# Recognizing a holo-ACP synthase with a nanobody

A lone tryptophan marks this site on the holo-[acyl-carrier-protein] synthase of *Frankia casuarinae*, a largely helical surface where arginines mingle with nonpolar side chains. All structures here are computed, and each effect comes from comparing predicted interfaces, with nothing measured.

The target: MAVVGVGVDVVDVDRFAATLARTPGIAMRLFTATERGLARPERLAARFAAKEAVAKVLGAPPGLEWHDTEVVLGTGGRPSLRIIGTVAAAAARLGIASWHLSLTHDGGVAVAMVVAET

The starting nanobody: QLQLVETGGGLVKPGGSLRLSCVVSGFSIYSSSMAWVRQAPGKELEWVSSINGRVRKTYYEDSVKGRFTISTDNAKNTLYLQMSSLKPEDTAVYYCARGFGFSGPNIGLFDHWGQGTQVTVSS

Backbone model:
Amino acid sequence: MAVVGVGVDVVDVDRFAATLARTPGIAMRLFTATERGLARPERLAARFAAKEAVAKVLGAPPGLEWHDTEVVLGTGGRPSLRIIGTVAAAAARLGIASWHLSLTHDGGVAVAMVVAET
Amino acid sequence: QLQLVETGGGLVKPGGSLRLSCVVSGFSIYSSSMAWVRQAPGKELEWVSSINGRVRKTYYEDSVKGRFTISTDNAKNTLYLQMSSLKPEDTAVYYCARGFGFSGPNIGLFDHWGQGTQVTVSS
């Protein structure tokens, strides 16, 4: 197994929350129902950062669907990535077999880091 | 205070060219997602092109692909749209906007807008 790519993204929580509040329906376009269930601005910002970090690993191709990168919680509440559809197709073209995710938020920002391996 | 100011619009014949400029102040265009959005008379806003400053990746709506080129000059904090092979259907007010990440067609993710510049393509 070899690392194919690393992506990191940083999101200003207050700026992101203001954008979601201003545009009704945008949260439904960006997040799955499961992701929206968290409700807290910093957690939504972290999920957005994760989607962005995945896109960076893929070389930011056009046509990636937002719901095709989903942050899911596993046993013990550990976040991981569910990659399907348009995003999975892009990952397959790069030989990516697995994804690793870390999320954090502090000081008004949310950060996501992803690692993709063959 | 964030400002986005578009210039470079005008009247041009079909097949002609124009270069739009958007001078930005209050934030760095290099670290931002920037876009051009247009509105033809009586129509809704239509995303035209985006650039993600950090990765330097560009995106285009299908009808302008191959004819329009988005670019930046980071030293001048300026976004450009080079338009060529212009058609009457390109007639619109063109806006410069700031968004998040790879926010392309999702206009709701744009949080700052310029005043717009008129482009008219007519004989």

Numbering runs sequentially along each chain, without an antibody scheme, and mutations always belong to the binder.

At the start, the binder's CDR3 lies across the target segment from R15 to L30 and reaches the helix bearing target F48, E52 and K56. CDR2 meets the following loop, around target A60 and P62, which leads to the tryptophan, W66. Each mutant is built on and compared with the working design, the best one so far.

## CDR3 along the arginine-rich segment

The first mutant is K57F+F100L+G108R+D111E. Binder K57 grazes target G59 and A60, while F100 rests against target R15, F16, T19 and F48. The backbone of binder G108 hydrogen-bonds to target T23, and D111 forms a salt bridge with target R15. The result is a large predicted loss. The complex cannot be modelled reliably, so no contacts are available to single out a cause.

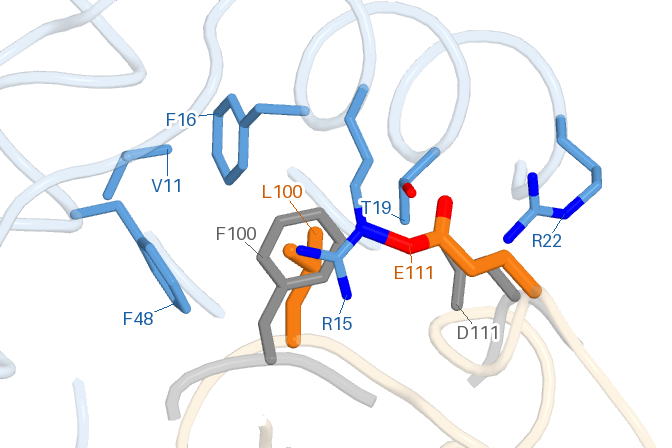
F100L and D111E are shown near target R15, F16, R22 and F48, with old side chains in gray, new ones in orange and target residues in blue. The close-ups each come from a single predicted structure, whose polar contacts are dashed; the text counts only contacts that most of the models share.

F100L+S103Y+N106D+F110L is also built on the starting design. Besides F100, it replaces S103, which has no stable partner; N106, which brushes target I26, R29 and W66; and F110, whose backbone bonds to target R22. A predicted gain follows, and all four mutations are carried forward.

Binder L100 keeps the phenylalanine's partners, Y103 finds no lasting contact, and L110 only skims target R22. Binder D106 forms a salt bridge with target R29 and a hydrogen bond to target W66. In CDR2, R54 now pairs with target D9, and V55 meets target K56. Matching an arginine with a carboxylate is a plausible benefit, but no mutation is isolated.

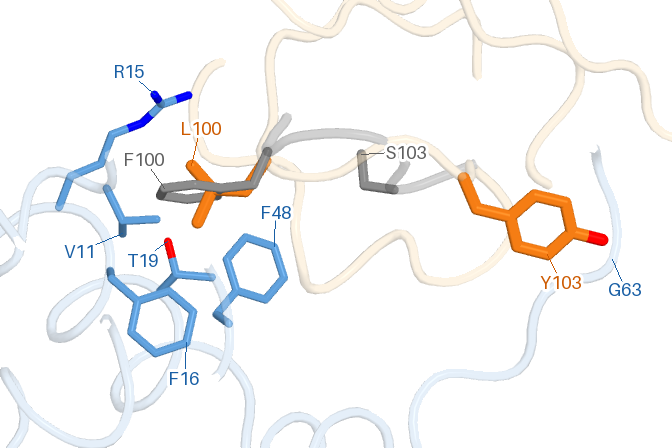
F100L and S103Y appear with target R15, F16, T19, F48 and G63.

## CDR2, the lysine and the adjoining loop

R54E reverses the charge of a residue that pairs with target D9 but also lies near the positive target K56. This brings a predicted gain, and E54 joins the working design. The relationships swap: the glutamate bridges to target K56 and sits near the negative target D9, while binder V55 leaves the lysine. Apparently the lysine is the more influential of the two charged neighbors.

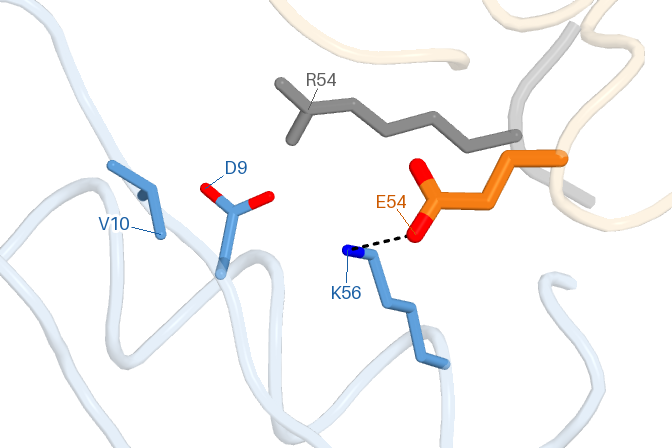
R54E is drawn with target D9, V10 and K56.

Y59L replaces a CDR2 tyrosine that hydrogen-bonds to the backbone of target A60 and lies against target P62. The predicted loss is large. Leucine scarcely reaches target A60, and other contacts shift, with binder V55 also leaving that alanine. Tyrosine probably suits this loop because its ring covers the proline while its hydroxyl reaches exposed backbone, a combination leucine cannot supply.

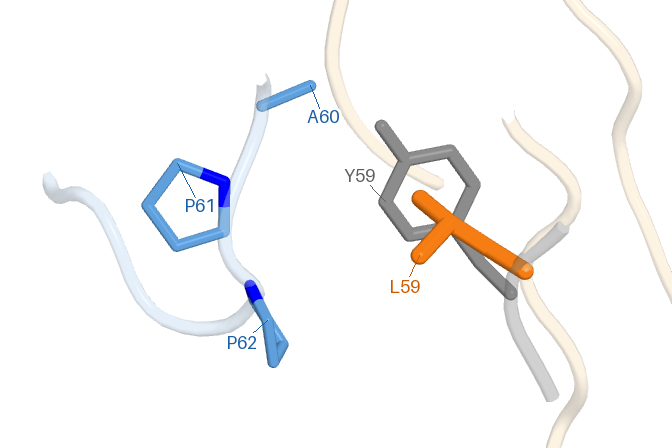
Y59L is shown beside target A60, P61 and P62.

## Around the helix bearing target E52 and K56

In R56N+F102I+G104A+I107P, only F102 has steady contacts to begin with, lying against target E52, A55, K56 and A60. The prediction is a probable loss, and the working design stands. Binder I102 touches target E52 and K56 and makes a backbone hydrogen bond to the glutamate. Binder P107 grazes target R22, and Y103 engages target A60 and P61. However, binder E54 loses its salt bridge and L100 leaves target F48, which may outweigh these additions.

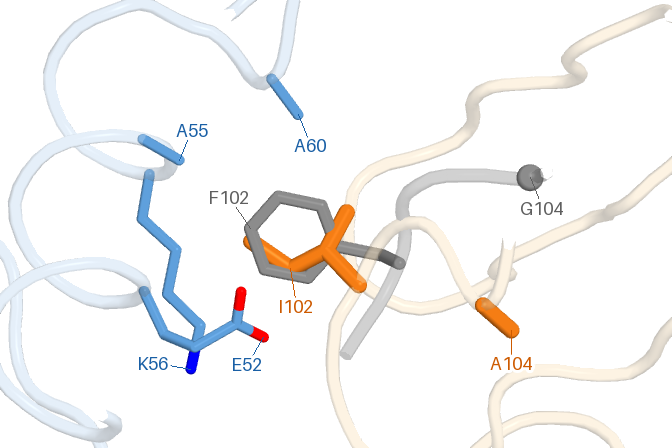
F102I and G104A appear with target E52, A55, K56 and A60.

F102I alone removes the same ring from the helix. The prediction is essentially unchanged, and the mutation is not adopted. Isoleucine again contacts target E52 and K56 and makes the backbone bond, while binder D106 loses its bond to target W66. A branched nonpolar side chain seems sufficient here, so F102I by itself does not explain the preceding result.

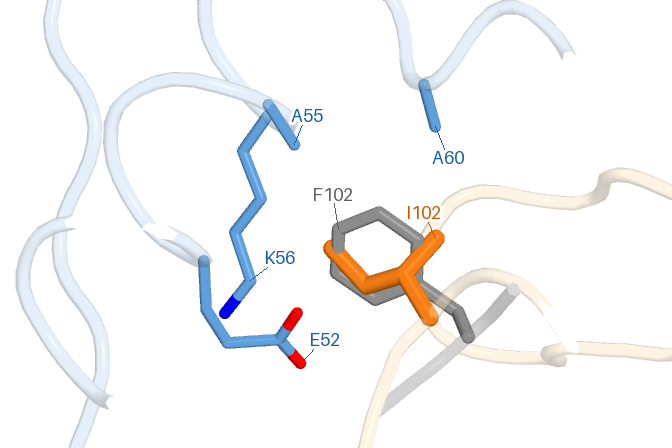
F102I is drawn among target E52, A55, K56 and A60.

N52S+R56N+F102I+I107V combines that replacement with mutations at three positions lacking stable target contacts. It comes out level with the working design, which is retained. Binder I102 keeps the backbone bond and rests on target K56 and A60, while Y103 moves from target L64 toward A60 and P61. The other three new residues remain unengaged, which may be why they are tolerated.

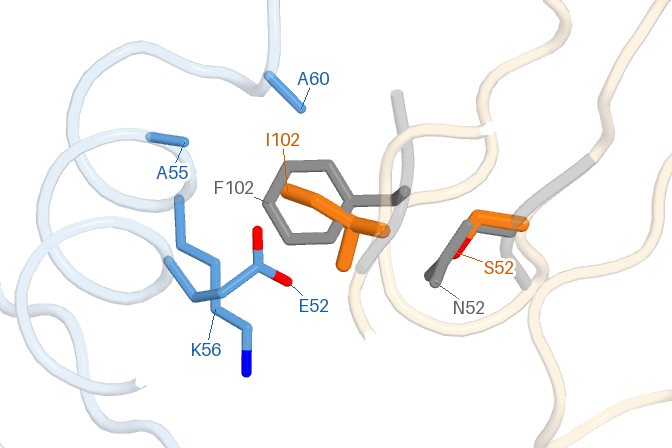
F102I and N52S are shown with target E52, A55, K56 and A60.

F102K puts a positive charge where the ring meets target E52, A55, K56 and A60. It gives a predicted loss. The lysine does form salt bridges with target D9 and E52, but binder G99 loses its bond to target R15, and L100 leaves target F16. Stripping water from a charge and placing it beside target K56 may cost more than the bridges return.

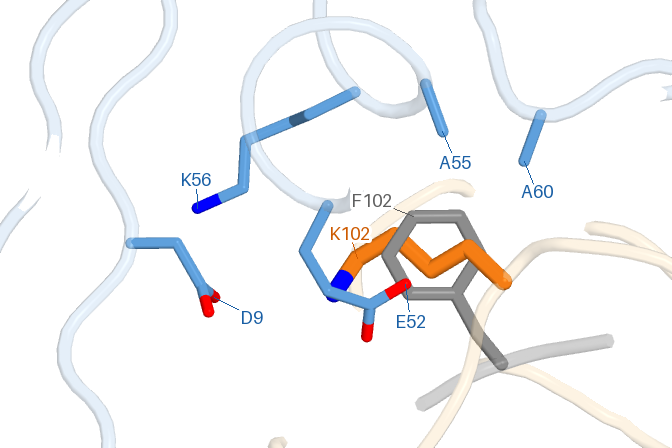
F102K appears with target D9, E52, A55, K56 and A60.

G53Q adds a side chain at a CDR2 position with no regular target partner. Neither gain nor loss is predicted, and the working design stays. Glutamine finds no partner either, and the disappearance of the bond between binder G99 and target R15 has no evident cost here.

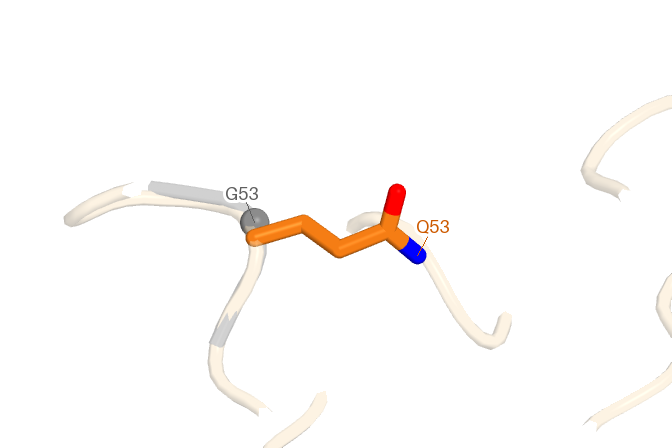
G53Q is shown with no target residue close enough to draw.

G53Q+F102I+P105I+I107P changes the ring on the helix and three residues without lasting contacts. Together they yield a predicted gain and become the working design. Of the new residues, only I102 engages the target, at E52 and K56. Binder Y103 leaves target L64 to lie against A60 and P61, hydrogen-bonding to that proline's backbone.

Since G53Q and F102I are each neutral alone, moving the proline from position 105 to 107 may help shape CDR3, perhaps in concert with them. The new Y103 contacts are not a full explanation, because they also occur in R56N+F102I+G104A+I107P.

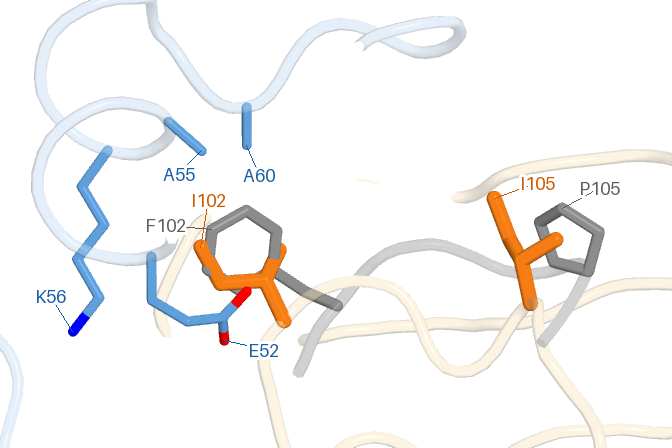
F102I and P105I are drawn with target E52, A55, K56 and A60.

## The contact face and margins of CDR2 and CDR3

V55I+R56N+G104T+G108E alters two unengaged residues along with V55, which rests on target A60, and G108, whose backbone bonds to target T23. A large predicted loss results. Binder I55 shifts to target K56, while E108 touches target T23 and bridges to R29 but lacks the backbone bond. Binder E54 loses its salt bridge, and Y59 leaves target P62. Both mutants that replace G108 fare badly despite opposite charges there, suggesting a need for glycine, though neither isolates it.

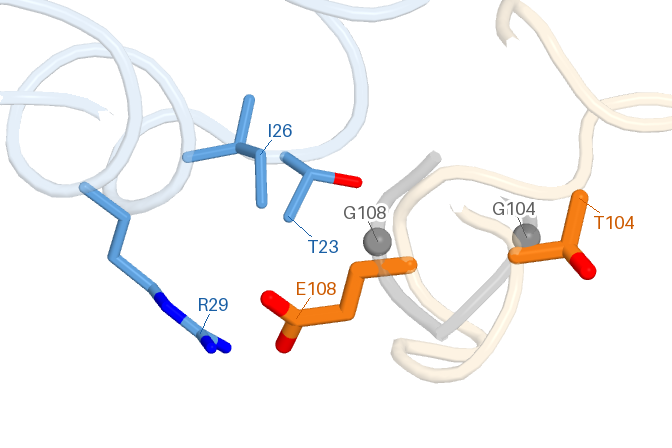
G108E and G104T appear with target T23, I26 and R29.

R56N alone removes a CDR2 charge that has no steady partner. The prediction hardly moves, and arginine is retained. Asparagine is likewise unengaged, although a few CDR3 contacts shift. The preceding loss therefore probably arises from the other mutations in that set.

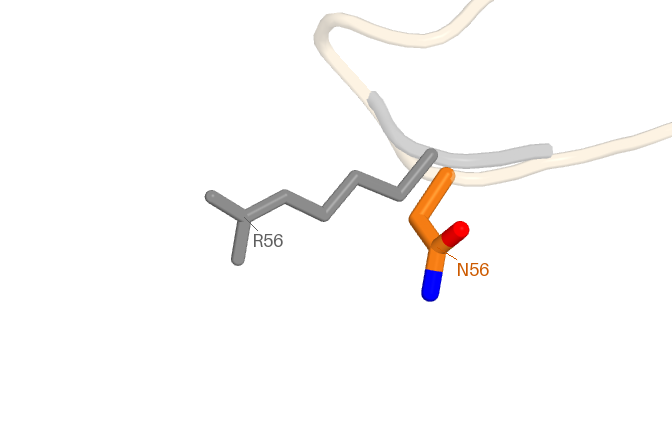
R56N is shown without target residues, as none lies close enough.

I102R replaces the isoleucine that lies against target E52 and K56. Here the model predicts a large loss. Arginine keeps the backbone bond to target E52 and bridges to target D9, but brings its charge close to target K56, and binder Y103 lets go of target P61. With lysine and arginine both unfavorable, and phenylalanine and isoleucine comparable, the position appears to prefer a nonpolar side chain despite the acids within reach.

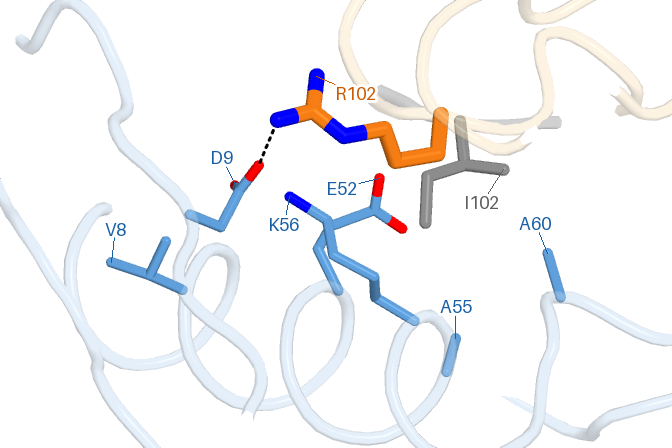
I102R is drawn among target V8, D9, E52, A55, K56 and A60.

P107E introduces an acid at a CDR3 position without a stable contact. The predicted effect is neutral, and proline stays. The glutamate makes no lasting contact either. Binder L109 adds contacts with target F48 and W66, perhaps offsetting the loss of the E54 salt bridge and of binder L100's contact with target F48. Proline itself thus seems dispensable here.

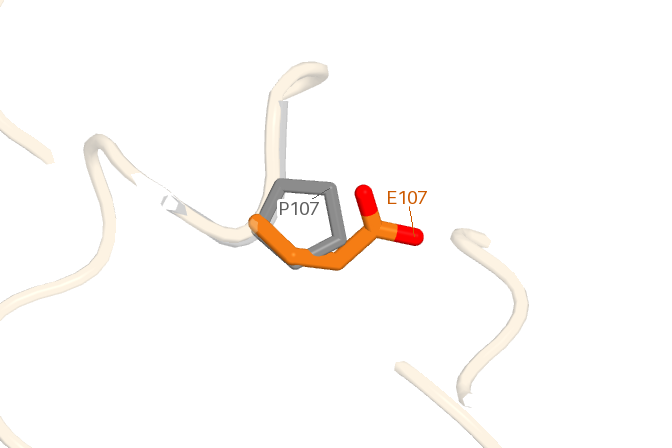
P107E appears with no target residue near enough to include.

N52S+R56N+T58I+G104A changes three CDR2 residues and one in CDR3, none in steady contact with the target. No appreciable change is predicted, and the set is not kept. The replacements also stay clear of the target, consistent with these positions having little role in recognition.

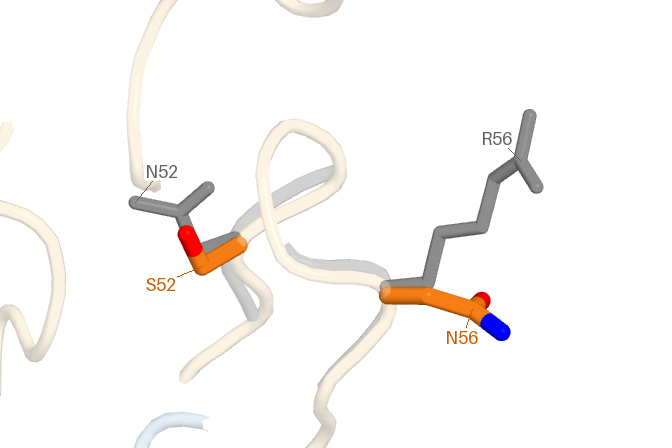
N52S and R56N are shown with no target residue in drawing range.

## The flanks of CDR3, and CDR1

L100Y+D106E+L109F+L110Y enlarges four contact residues. Binder L100 lies against target R15, F16 and F48, and D106 pairs with target R29. Binder L109 covers target I26 and L30, and the L110 backbone bonds to target R22. The outcome is a large predicted loss.

All those contacts persist, and binder F109 even extends to target T19, R22 and F48. Binder G99 loses its bond to target R15, but that also happens harmlessly with G53Q. The contacts do not explain the result, although crowding is a possibility.

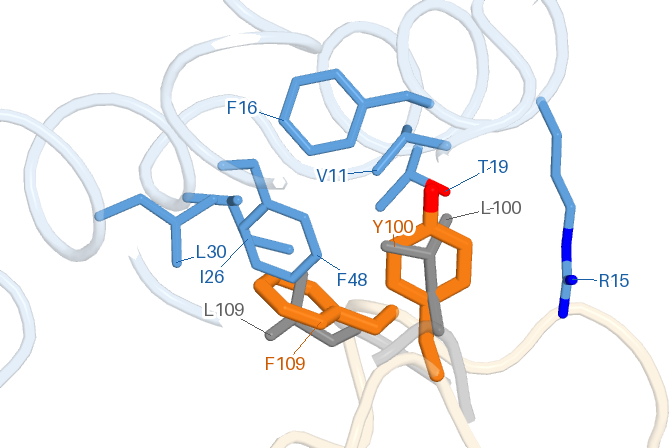
L109F and L100Y appear with target R15, F16, T19, I26, L30 and F48.

G99D places an acid at a glycine whose backbone bonds to target R15. The mutant suffers a large predicted loss. The backbone bond survives, but no salt bridge forms, and binder Y59 and Y103 lose their packing against target P62 and P61, respectively. Glycine's small size or flexibility may be needed to seat the binder's loops.

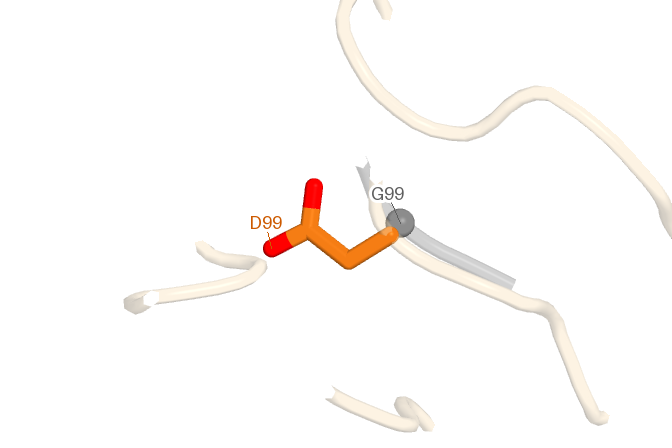
G99D is shown with no target residue close enough to be drawn.

Y30S+R56N+G104A+I105L touches all three CDRs, at positions with no persistent target partner. It leaves the prediction about where it was, and the working design stands. None of the new side chains engages the target, which probably accounts for the indifference.

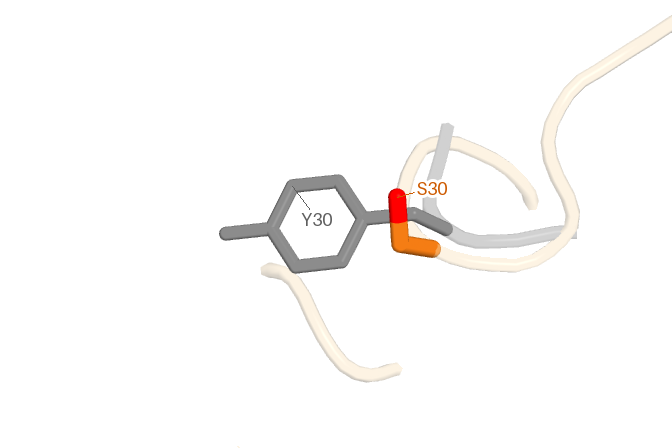
Y30S appears alone, with no target residue near enough to show.

## The whole interface

The best design is the one produced by G53Q+F102I+P105I+I107P. Relative to the start, it carries G53Q+R54E+F100L+F102I+S103Y+P105I+N106D+I107P+F110L, and it shows a large predicted gain with a confidently modelled interface.

Its sequence: QLQLVETGGGLVKPGGSLRLSCVVSGFSIYSSSMAWVRQAPGKELEWVSSINQEVRKTYYEDSVKGRFTISTDNAKNTLYLQMSSLKPEDTAVYYCARGLGIYGIDPGLLDHWGQGTQVTVSS

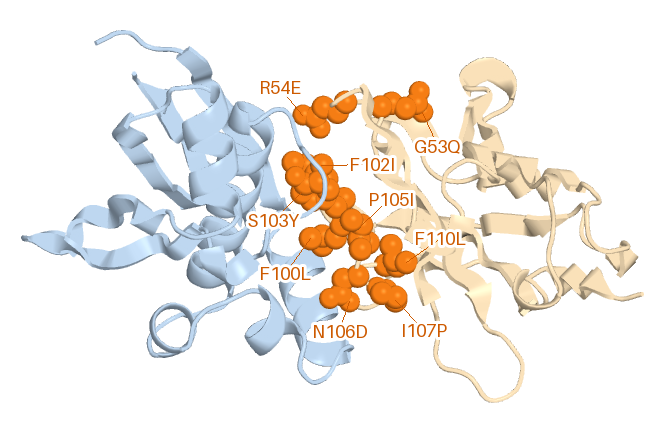
The final complex is shown with the target in pale blue, the binder in pale orange and side chains that differ from the start as orange spheres.

The predictions favor a binder with a nonpolar CDR3 core of moderate bulk: leucine at 100 against target R15, F16 and F48, isoleucine or phenylalanine at 102 against target E52 and K56, and leucine at 109 over target I26 and L30. The target loop from A60 to P62 is met by binder tyrosines at 59 and 103, supported by V55 and K57, with the direct evidence strongest for Y59.

Around this core, the favored design sets acids against target bases: binder E54 with target K56, binder D106 with target R29, and binder D111 with target R15. Only the first is tested by a single mutation. The binder's backbone at 99, 108 and 110 bonds to target R15, T23 and R22, respectively, and glycine is favored at 99 and probably at 108.

The predictions disfavor positive charge at binder 54 or 102, trading Y59 for leucine, and enlarging several CDR3 contact residues at once. They tolerate the changes tried at binder 30, 52, 56 and 58. An added salt bridge or a wider contact is not enough on this target, since both appear in mutants with large predicted losses.